# Substitutions in a minibinder against an Anaerolineae deaminase domain

The target was a CMP/dCMP-type deaminase domain-containing protein from Anaerolineae.

Target sequence: MDETDVHWMQRAMAVARTARDKGNHPFGAVLVDEQGHVLIEAENTVVTDKDCTGHAEANLIRQAARAYDRDLLARCTIYSSTEPCPMCAGAIFWGNVRRVVFGLSQERFYELFAEDEEEVLHVPCREIFARGQKPVQVIGPLLEQEALKVHEGFWR

Starting minibinder: GPEIEVKVKTDDYELDAKLENGRIKLKIKVQLKDEKVIEKTAKETYILLKYVFKDSVSEEKLEEIKDKLLEFMEDYFEEHPGEEVELEIEL

Predicted structure:
């Protein structure tokens, strides 16, 4: 973890704000290569696309897998404003991205903003990656107090 | 005044730091696998605290925290290589 991780996490939070401004859920993700170039920014599109799988990370990995070789992706980092859900952790694993940085933890998100217990699917992304046969480095929470701000007033 | 708290978890350490009325309380749990972890943990702690606490804490105080962390982890590693340690620093 270094200063560039902090910088790119803030960018993922800005992408989350953009998703919220469009009426989608407030989630954003950024893919960065090992030289520090932004390859992809992706928003949650659940509402505007009527796609329950339209999470920021899933959208990002779908684009990345089409655009970039697996060897390049293995050297990239995904920055997610909120900890990837189990679906998105699986997408990241199969997308061959091996470094994940997240802002707001699932635990903290559900504690603060969950309104419907039936919609809670709490599986920490570390548990998903631990079941795989290749290592995925996880850093998070990071800037959690900043990362939660984009959700304030949205979920009620 | 309001307490500033920062938490981070990596593969090597879990850090919880609080700043209240100019006083820093740092708790860190670290897996001391080798000497590289010691240097990395101290450096990353400094970077994170500098970013989060910004102008509320002097660079001199941040350097003191980094130096104390290095000393504690180095001393512990010599006696208990490869073990997890939980450390607390207050300034």
């Amino acid at each position: 973890m270094d200063e560039t991780d902090v910088h790119w996490m803030q960018r993922a939070m800005a992408v989350a704000r953009t998703a919220r401004d469009k009426g989608n859920h407030p989630f954003g993700a950024v893919l960065v290569d090992e030289q520090g170039h932004v390859l992809i920014e992706a928003e949650n599109t659940v509402v505007t696309d009527k796609d329950c799988t339209g999470h920021a990370e899933a959208n990002l990995i779908r684009q990345a897998a089409r655009a970039y070789d697996r060897d390049l992706l293995a050297r990239c980092t995904i920055y997610s404003s909120t900890e990837p859900c189990p679906m998105c952790a699986g997408a990241i694993f199969w997308g061959n991205v091996r470094r994940v940085v997240f802002g707001l933890s699932q635990e903290r998100f559900y504690e603060l903003f969950a309104e419907d217990e039936e919609e809670v699917l709490h599986v920490p992304c570390r548990e998903i990656f631990a079941r795989g046969q290749k290592p995925v480095q996880v850093i998070g929470p990071l800037l959690e107090q900043e990362a939660l701000k984009v959700h304030e007033g949205f979920w009620r | 005044g309001p307490e500033i708290e920062v938490k981070v978890k990596t593969d090597d350490y879990e850090l919880d730091a609080k700043l209240e009325n100019g006083r820093i309380k740092l708790k860190i749990k670290v897996q001391l696998k080798d000497e590289k972890v010691i240097e990395k943990t101290a450096k990353e702690t400094y970077i994170l605290l500098k970013y989060v606490f910004k102008d509320s804490v002097s660079e001199e105080k941040l350097e003191e925290i980094k130096d104390k962390l290095l000393e504690f982890m180095e001393d512990y590693f010599e006696e208990h290589p490869g073990e997890e340690v939980e450390l607390e620093i207050e300034l």

All structures and binding effects described here were computed, and none was measured.

## Round 1: Glu44Arg

Glu44Arg ranked far lower than the starting design, which served as the template. Glu44, in the binder's first helix, had rested against target Met1 and hydrogen-bonded to its backbone. The arginine variant could not be placed reliably on the target. A carboxylate suits the amino end of a chain, where a positive side chain may have been unwelcome.

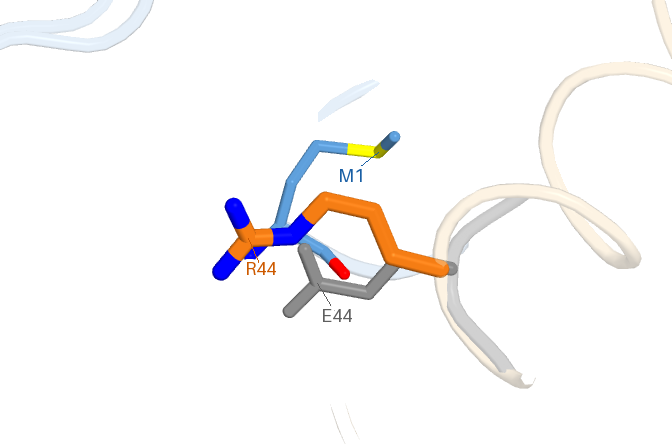
Glu44Arg is overlaid on the template's pose near target Met1, with the old side chain gray, the new one orange and target residues blue. The close-ups each come from a single predicted structure, whose polar contacts are dashed; some don't hold up in repeat predictions, and the text doesn't count them.

## Round 2: Glu44Asp/Tyr51Trp

The predicted effect of Glu44Asp/Tyr51Trp was strongly negative. Tyr51, farther along the same helix, had lain against target Val6, Gln10 and Leu143 and hydrogen-bonded to Gln10. Tryptophan is bulkier and lacks the hydroxyl, while aspartate keeps the charge of Glu44 with less reach toward target Met1. No dependable binding arrangement emerged, and either substitution could have been responsible.

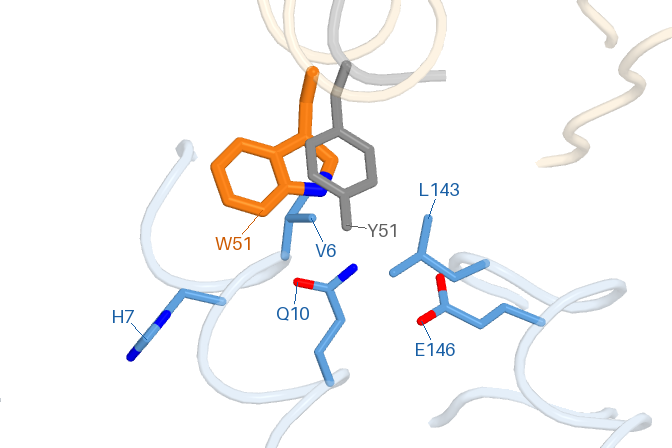
Tyr51Trp is shown beside target Val6, His7, Gln10, Leu143 and Glu146.

## Round 3: Lys40Arg/Glu44Asp

Lys40Arg/Glu44Asp was predicted to bind much more weakly than the template. Lys40, also in the first helix, had only grazed target Gln137. Both substitutions preserved charge, yet the variant's position on the target was uncertain. The recurrence of Asp44 suggested that length mattered beside target Met1, although that substitution was never tested alone.

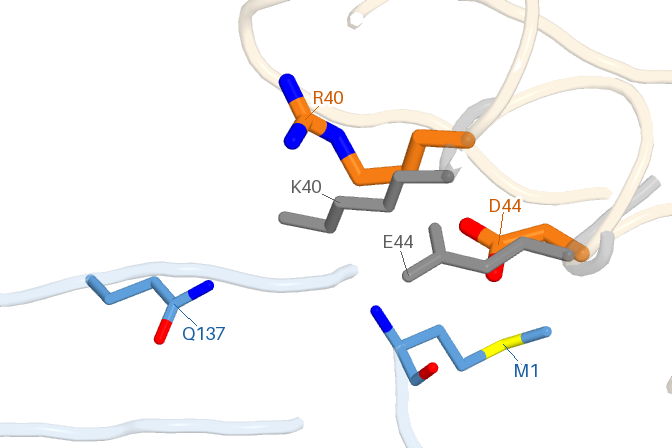
Lys40Arg and Glu44Asp appear with target Met1 and Gln137.

## Round 4: Glu44Arg/Leu48Ile

Glu44Arg/Leu48Ile was far inferior by the score. Leu48 sat one helical turn from Glu44 and shared its contact with target Met1. Isoleucine kept the hydrophobic character but moved the branch closer to the backbone. The complex could not be modelled with confidence, as with Arg44 alone, so little could be learned about position 48.

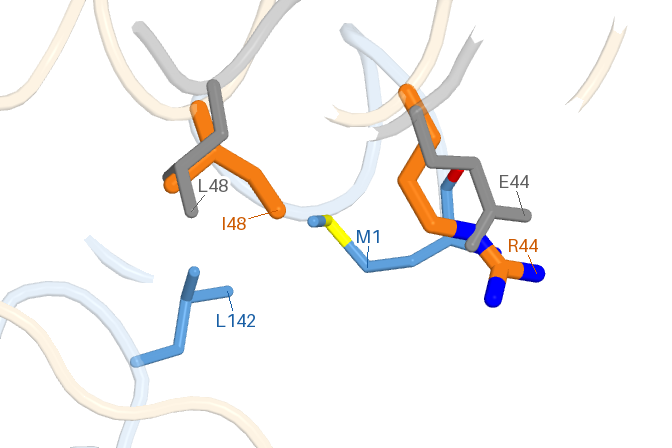
Glu44Arg and Leu48Ile are drawn near target Met1 and Leu142.

## Round 5: Lys40Thr/Glu44Val

Lys40Thr/Glu44Val was expected to reduce affinity sharply. The pair put short, branched residues where long ones had reached toward target Gln137 and Met1, and no clear docking resulted. Valine has no side-chain group for hydrogen bonding to the Met1 backbone. Both new residues also favor helices less than those they replaced, which offered another possible explanation.

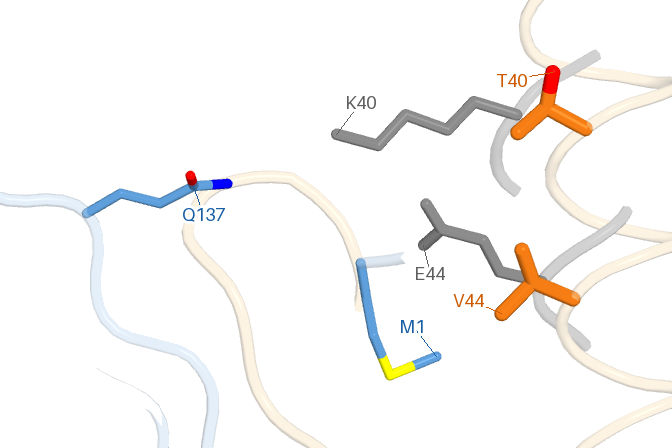
Lys40Thr and Glu44Val are displayed with target Met1 and Gln137.

## Round 6: Lys7Val/Glu44Arg

With Lys7Val/Glu44Arg, the design ranked far below the template. Lys7, in the binder's first strand, had brushed target Pro141. Valine generally suits a strand, but this variant had no trustworthy placement either. Because Arg44 had produced that result by itself, the effect of Val7 remained unknown.

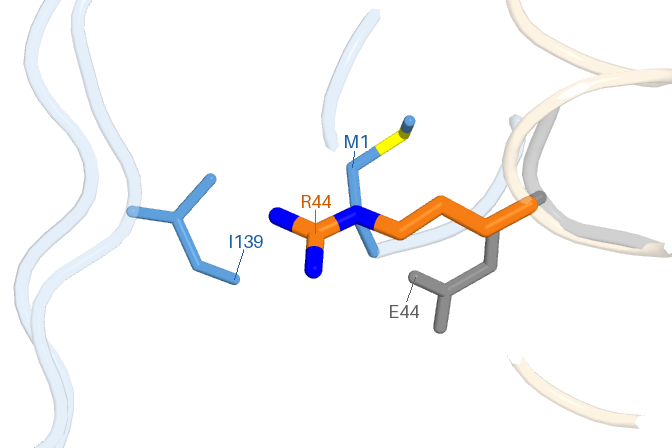
Glu44Arg is superimposed on the template's pose beside target Met1 and Ile139.

## Round 7: Thr10Ile

Thr10Ile had a large negative predicted effect. Thr10, in the binder's first strand, had leaned against target Ile139, next to a backbone hydrogen bond between binder Lys9 and target Gly140. Isoleucine might seem a natural partner for Ile139, but the variant found no well-defined position on the target. Its extra bulk may have disturbed the strand pairing, or the threonine hydroxyl may have mattered.

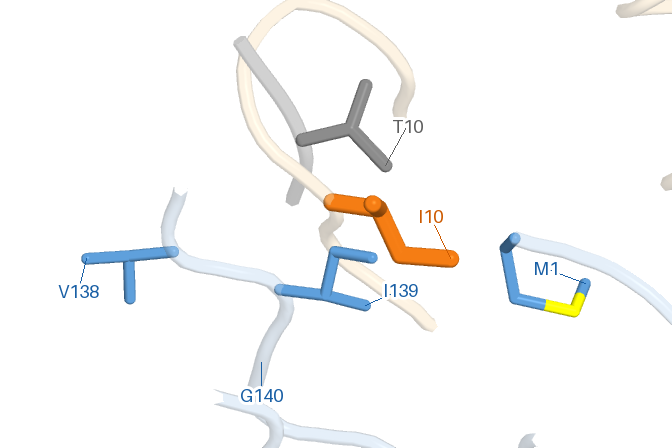
Thr10Ile is shown next to target Met1, Val138, Ile139 and Gly140.

## Round 8: Val8Leu/Lys9Arg

Val8Leu/Lys9Arg was predicted to bind much more tightly and became the new template. In the binder's first strand, Val8 had only skimmed target Ile139, Pro141 and Leu142. The longer Leu8 settled against target Met1 and Leu142, plausibly burying more hydrophobic surface.

Arg9 did what Lys9 had done. Its backbone hydrogen-bonded to target Arg126 and to the backbone of target Gly140, and it lay against Arg126 despite their shared positive charge. The changed contacts pointed toward Leu8, but neither substitution was tried separately, so the gain belonged to the pair.

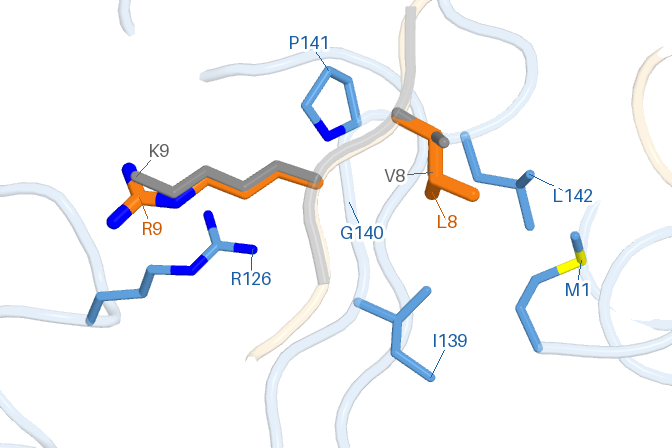
Val8Leu and Lys9Arg appear alongside target Met1, Arg126 and the stretch from Ile139 to Leu142.

## Round 9: Val6Asp

Val6Asp was expected to enhance affinity and was carried forward with Leu8 and Arg9. Binder Val6, in the first strand, had made no lasting contact with the target. Asp6 hydrogen-bonded to the backbone of target Glu144 and rested against Gln145. A short carboxylate side chain is a good acceptor for a backbone NH, and this bond apparently outweighed the nearby negative charge of Glu144.

Other contacts shifted too. Binder Ile47 gained target Met1, while binder Leu8 lost it. Binder Tyr51 gained target Glu3 but gave up its contact with Leu143 and its hydrogen bond to Gln10. The benefit may therefore have included a small resettling of the interface.

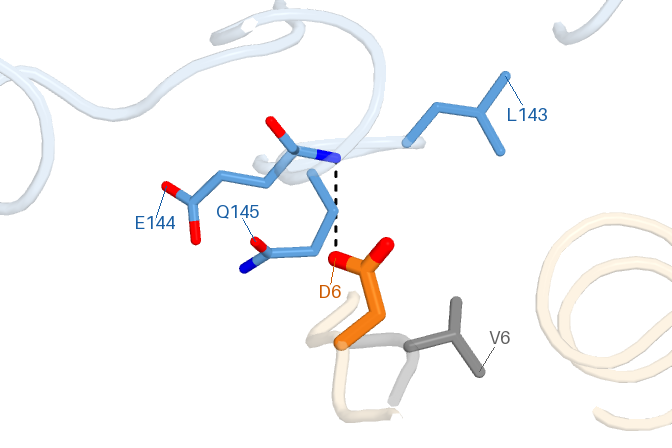
Val6Asp is drawn with target Leu143, Glu144 and Gln145.

## Round 10: Leu8Ile/Tyr51Ile

Leu8Ile/Tyr51Ile ranked far lower than the updated template. Leu8 had been touching target Leu142, and Tyr51 had covered target Glu3 and Val6. The variant's binding geometry was unresolved. Both replacements were hydrophobic, so shape may have been the problem: Ile8 branched closer to the backbone, and Ile51 lacked the broad aromatic ring. Their separate effects could not be distinguished.

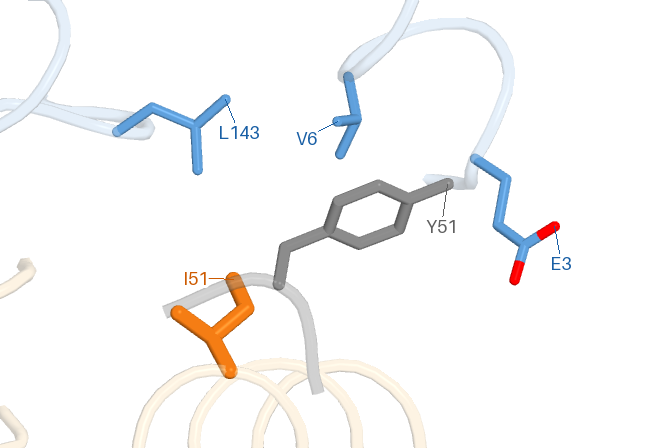
Tyr51Ile is laid over the template's pose near target Glu3, Val6 and Leu143.

## Round 11: Val52Met

Val52Met was inferior by the score and was not kept. Val52, in the first helix, had made glancing contact with target Leu143, whereas the longer Met52 had no stable partner on the target. Binder Asp6 gained a hydrogen bond to the backbone of target Gln145. These small changes did not clearly explain the decline.

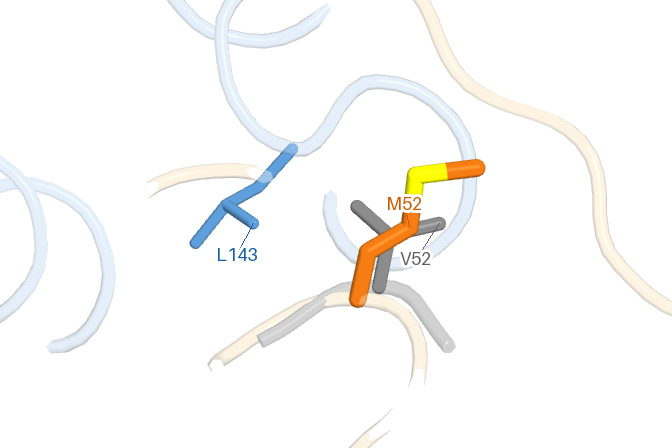
Val52Met is shown beside target Leu143.

## Round 12: Lys27His

Lys27His left predicted binding about the same, and the template was retained. Position 27 lay in the binder's third strand, where neither lysine nor histidine engaged the target consistently. Exchanging a flexible, charged chain for a ring presumably mattered little so far from the interface.

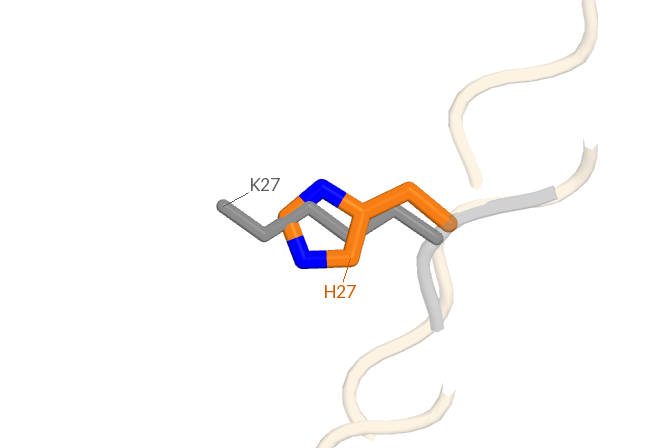
Lys27His is shown with no target residue near enough to draw.

## Round 13: Lys36Glu

For Lys36Glu, the predicted effect was essentially neutral, so Lys36 stayed. The position belonged to the same helix as Glu44, but neither side chain made a persistent target contact. Charge reversal was tolerated here, probably because there was no interaction with the target to disrupt.

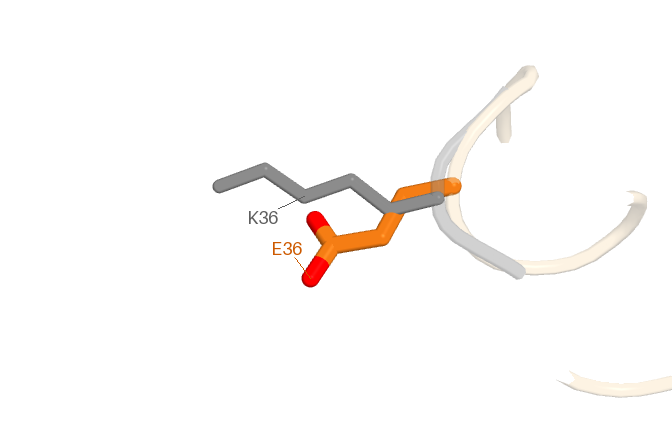
Lys36Glu appears without any target residue within drawing range.

## Round 14: Asp6Gln/Tyr51Asp

Asp6Gln/Tyr51Asp was predicted to bind far more weakly. Glutamine lengthened and neutralized the side chain that had bonded to the backbone of target Glu144. Asp51 replaced an aromatic ring with a small negative group beside target Val6 and the acidic Glu3. The variant could not be docked convincingly, and altered hydrogen bonding, lost packing or repulsion could each have contributed.

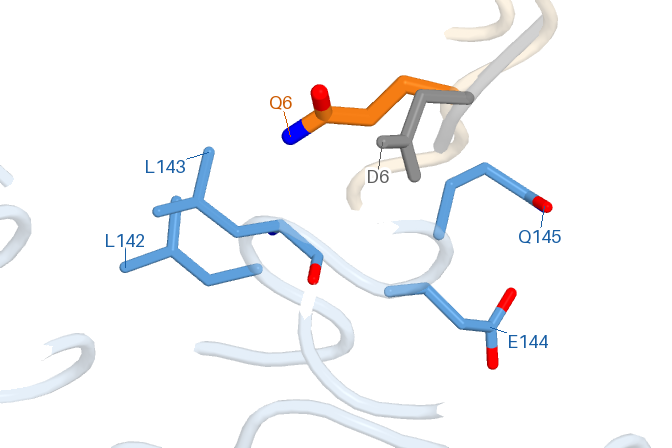
Asp6Gln is overlaid on the template's pose beside target Leu142, Leu143, Glu144 and Gln145.

## Round 15: Tyr76Glu

Tyr76Glu ranked about level with the template and was not adopted. Position 76, in the binder's second helix, made no sustained target contact before or after. Even this large chemical change seemed unimportant to predicted binding, although that did not establish its effect on the stability of the fold.

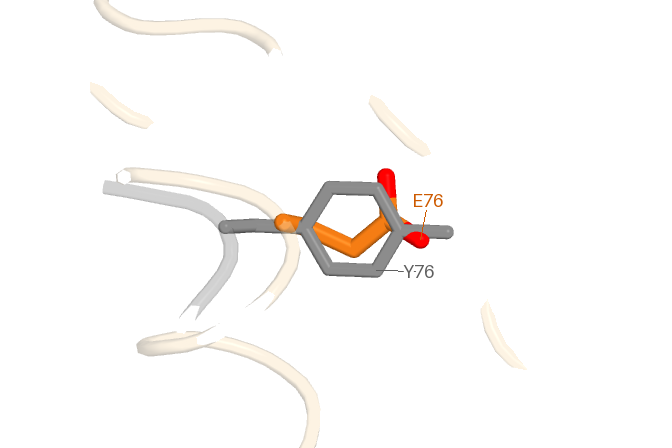
Tyr76Glu is displayed with no target residue close enough to include.

## Round 16: Asp11Trp/Lys50Leu

A large loss of affinity was expected from Asp11Trp/Lys50Leu. Asp11, in the loop after the binder's first strand, had lightly touched target Gln137 and Val138. Lys50, in the first helix, had just reached target Glu3. The variant's placement was unreliable. Tryptophan may have crowded the end of the strand, or leucine may have removed a helpful attraction to Glu3.

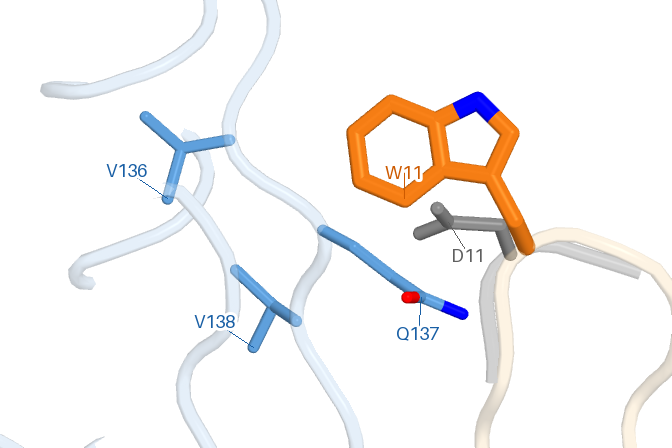
Asp11Trp is drawn near target Val136, Gln137 and Val138.

## Round 17: Lys7Glu/Ile47Val

Lys7Glu/Ile47Val was markedly inferior by the score. Binder Lys7 had grazed target Pro141, Leu142 and Glu144. Glu7 pressed against Pro141 but brought a negative charge close to Glu144. In the first helix, Ile47 had contacted target Met1, Asp2 and Glu3, and the smaller Val47 lost Asp2. Repulsion and thinner packing were both plausible causes.

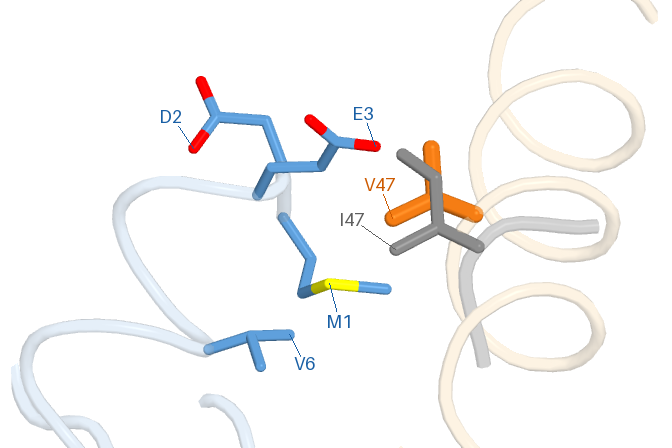
Ile47Val is shown with target Met1, Asp2, Glu3 and Val6.

## Round 18: Glu44Tyr/Ile47Val

The predicted effect of Glu44Tyr/Ile47Val was negative, and the template stood. Tyr44 preserved both the contact with target Met1 and the hydrogen bond to its backbone. Val47 still touched target Met1, Asp2 and Glu3, and binder Asp6 added a hydrogen bond to the backbone of target Gln145. The contacts thus did not account for the decline.

A long, neutral side chain could evidently maintain the modelled interactions at position 44. The loss was also milder than in the previous round, which shared Val47, suggesting that Glu7 had contributed to the larger drop.

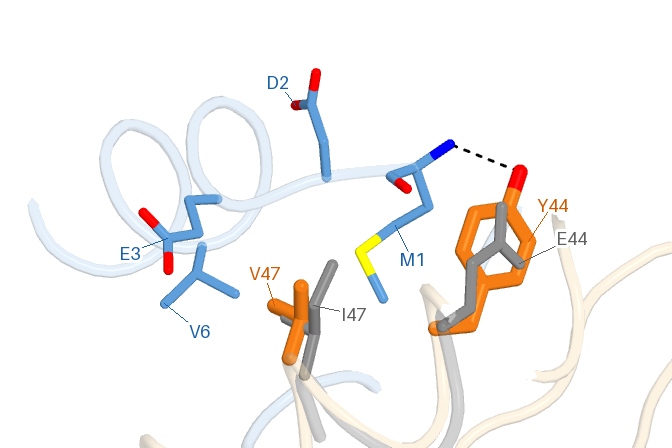
Glu44Tyr and Ile47Val appear beside target Met1, Asp2, Glu3 and Val6.

## What the predictions favored

The best design was the template from round 9, carrying Val6Asp/Val8Leu/Lys9Arg. It ranked far higher than the starting design, and its interface was modelled with confidence.

Final minibinder: GPEIEDKLRTDDYELDAKLENGRIKLKIKVQLKDEKVIEKTAKETYILLKYVFKDSVSEEKLEEIKDKLLEFMEDYFEEHPGEEVELEIEL

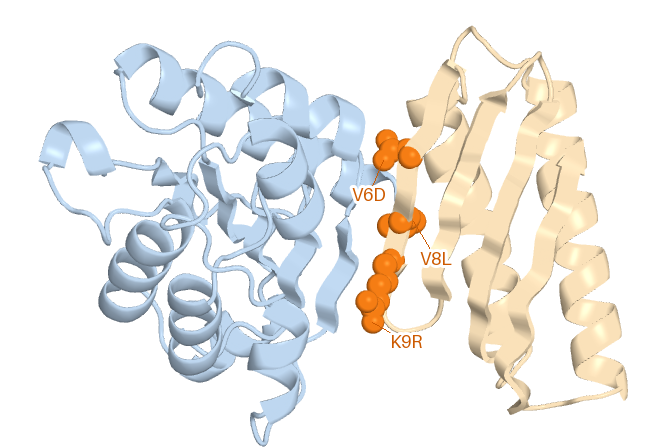
The whole final complex is shown with the target pale blue, the binder pale orange and the side chains that differ from the start as orange spheres.

The predictions favored a binder whose first strand ran along the target from Ile139 to Gln145. That strand did best with a short hydrogen-bond acceptor, Asp6, at the backbone of target Glu144 and a hydrophobic Leu8 against target Leu142. Binder Arg9, introduced together with Leu8, maintained the backbone bonds to target Arg126 and Gly140. The small, polar Thr10 was preferred to isoleucine beside target Ile139.

The binder's first helix covered the target's amino end. There the predictions favored Glu44, with the reach to hydrogen-bond to target Met1, the hydrophobic Ile47 against target Met1, Asp2 and Glu3, and the aromatic Tyr51 over target Glu3 and Val6.

The clearest substitutions to avoid, each tested alone, were Glu44Arg, Thr10Ile and, less severely, Val52Met. Evidence from pairs also cautioned against shortening binder positions 44 or 47, replacing Tyr51, placing an acid at position 7, or putting hydrophobic residues at both 11 and 50. Binder positions 27, 36 and 76 lay outside the interface and accepted the substitutions tried with little predicted effect.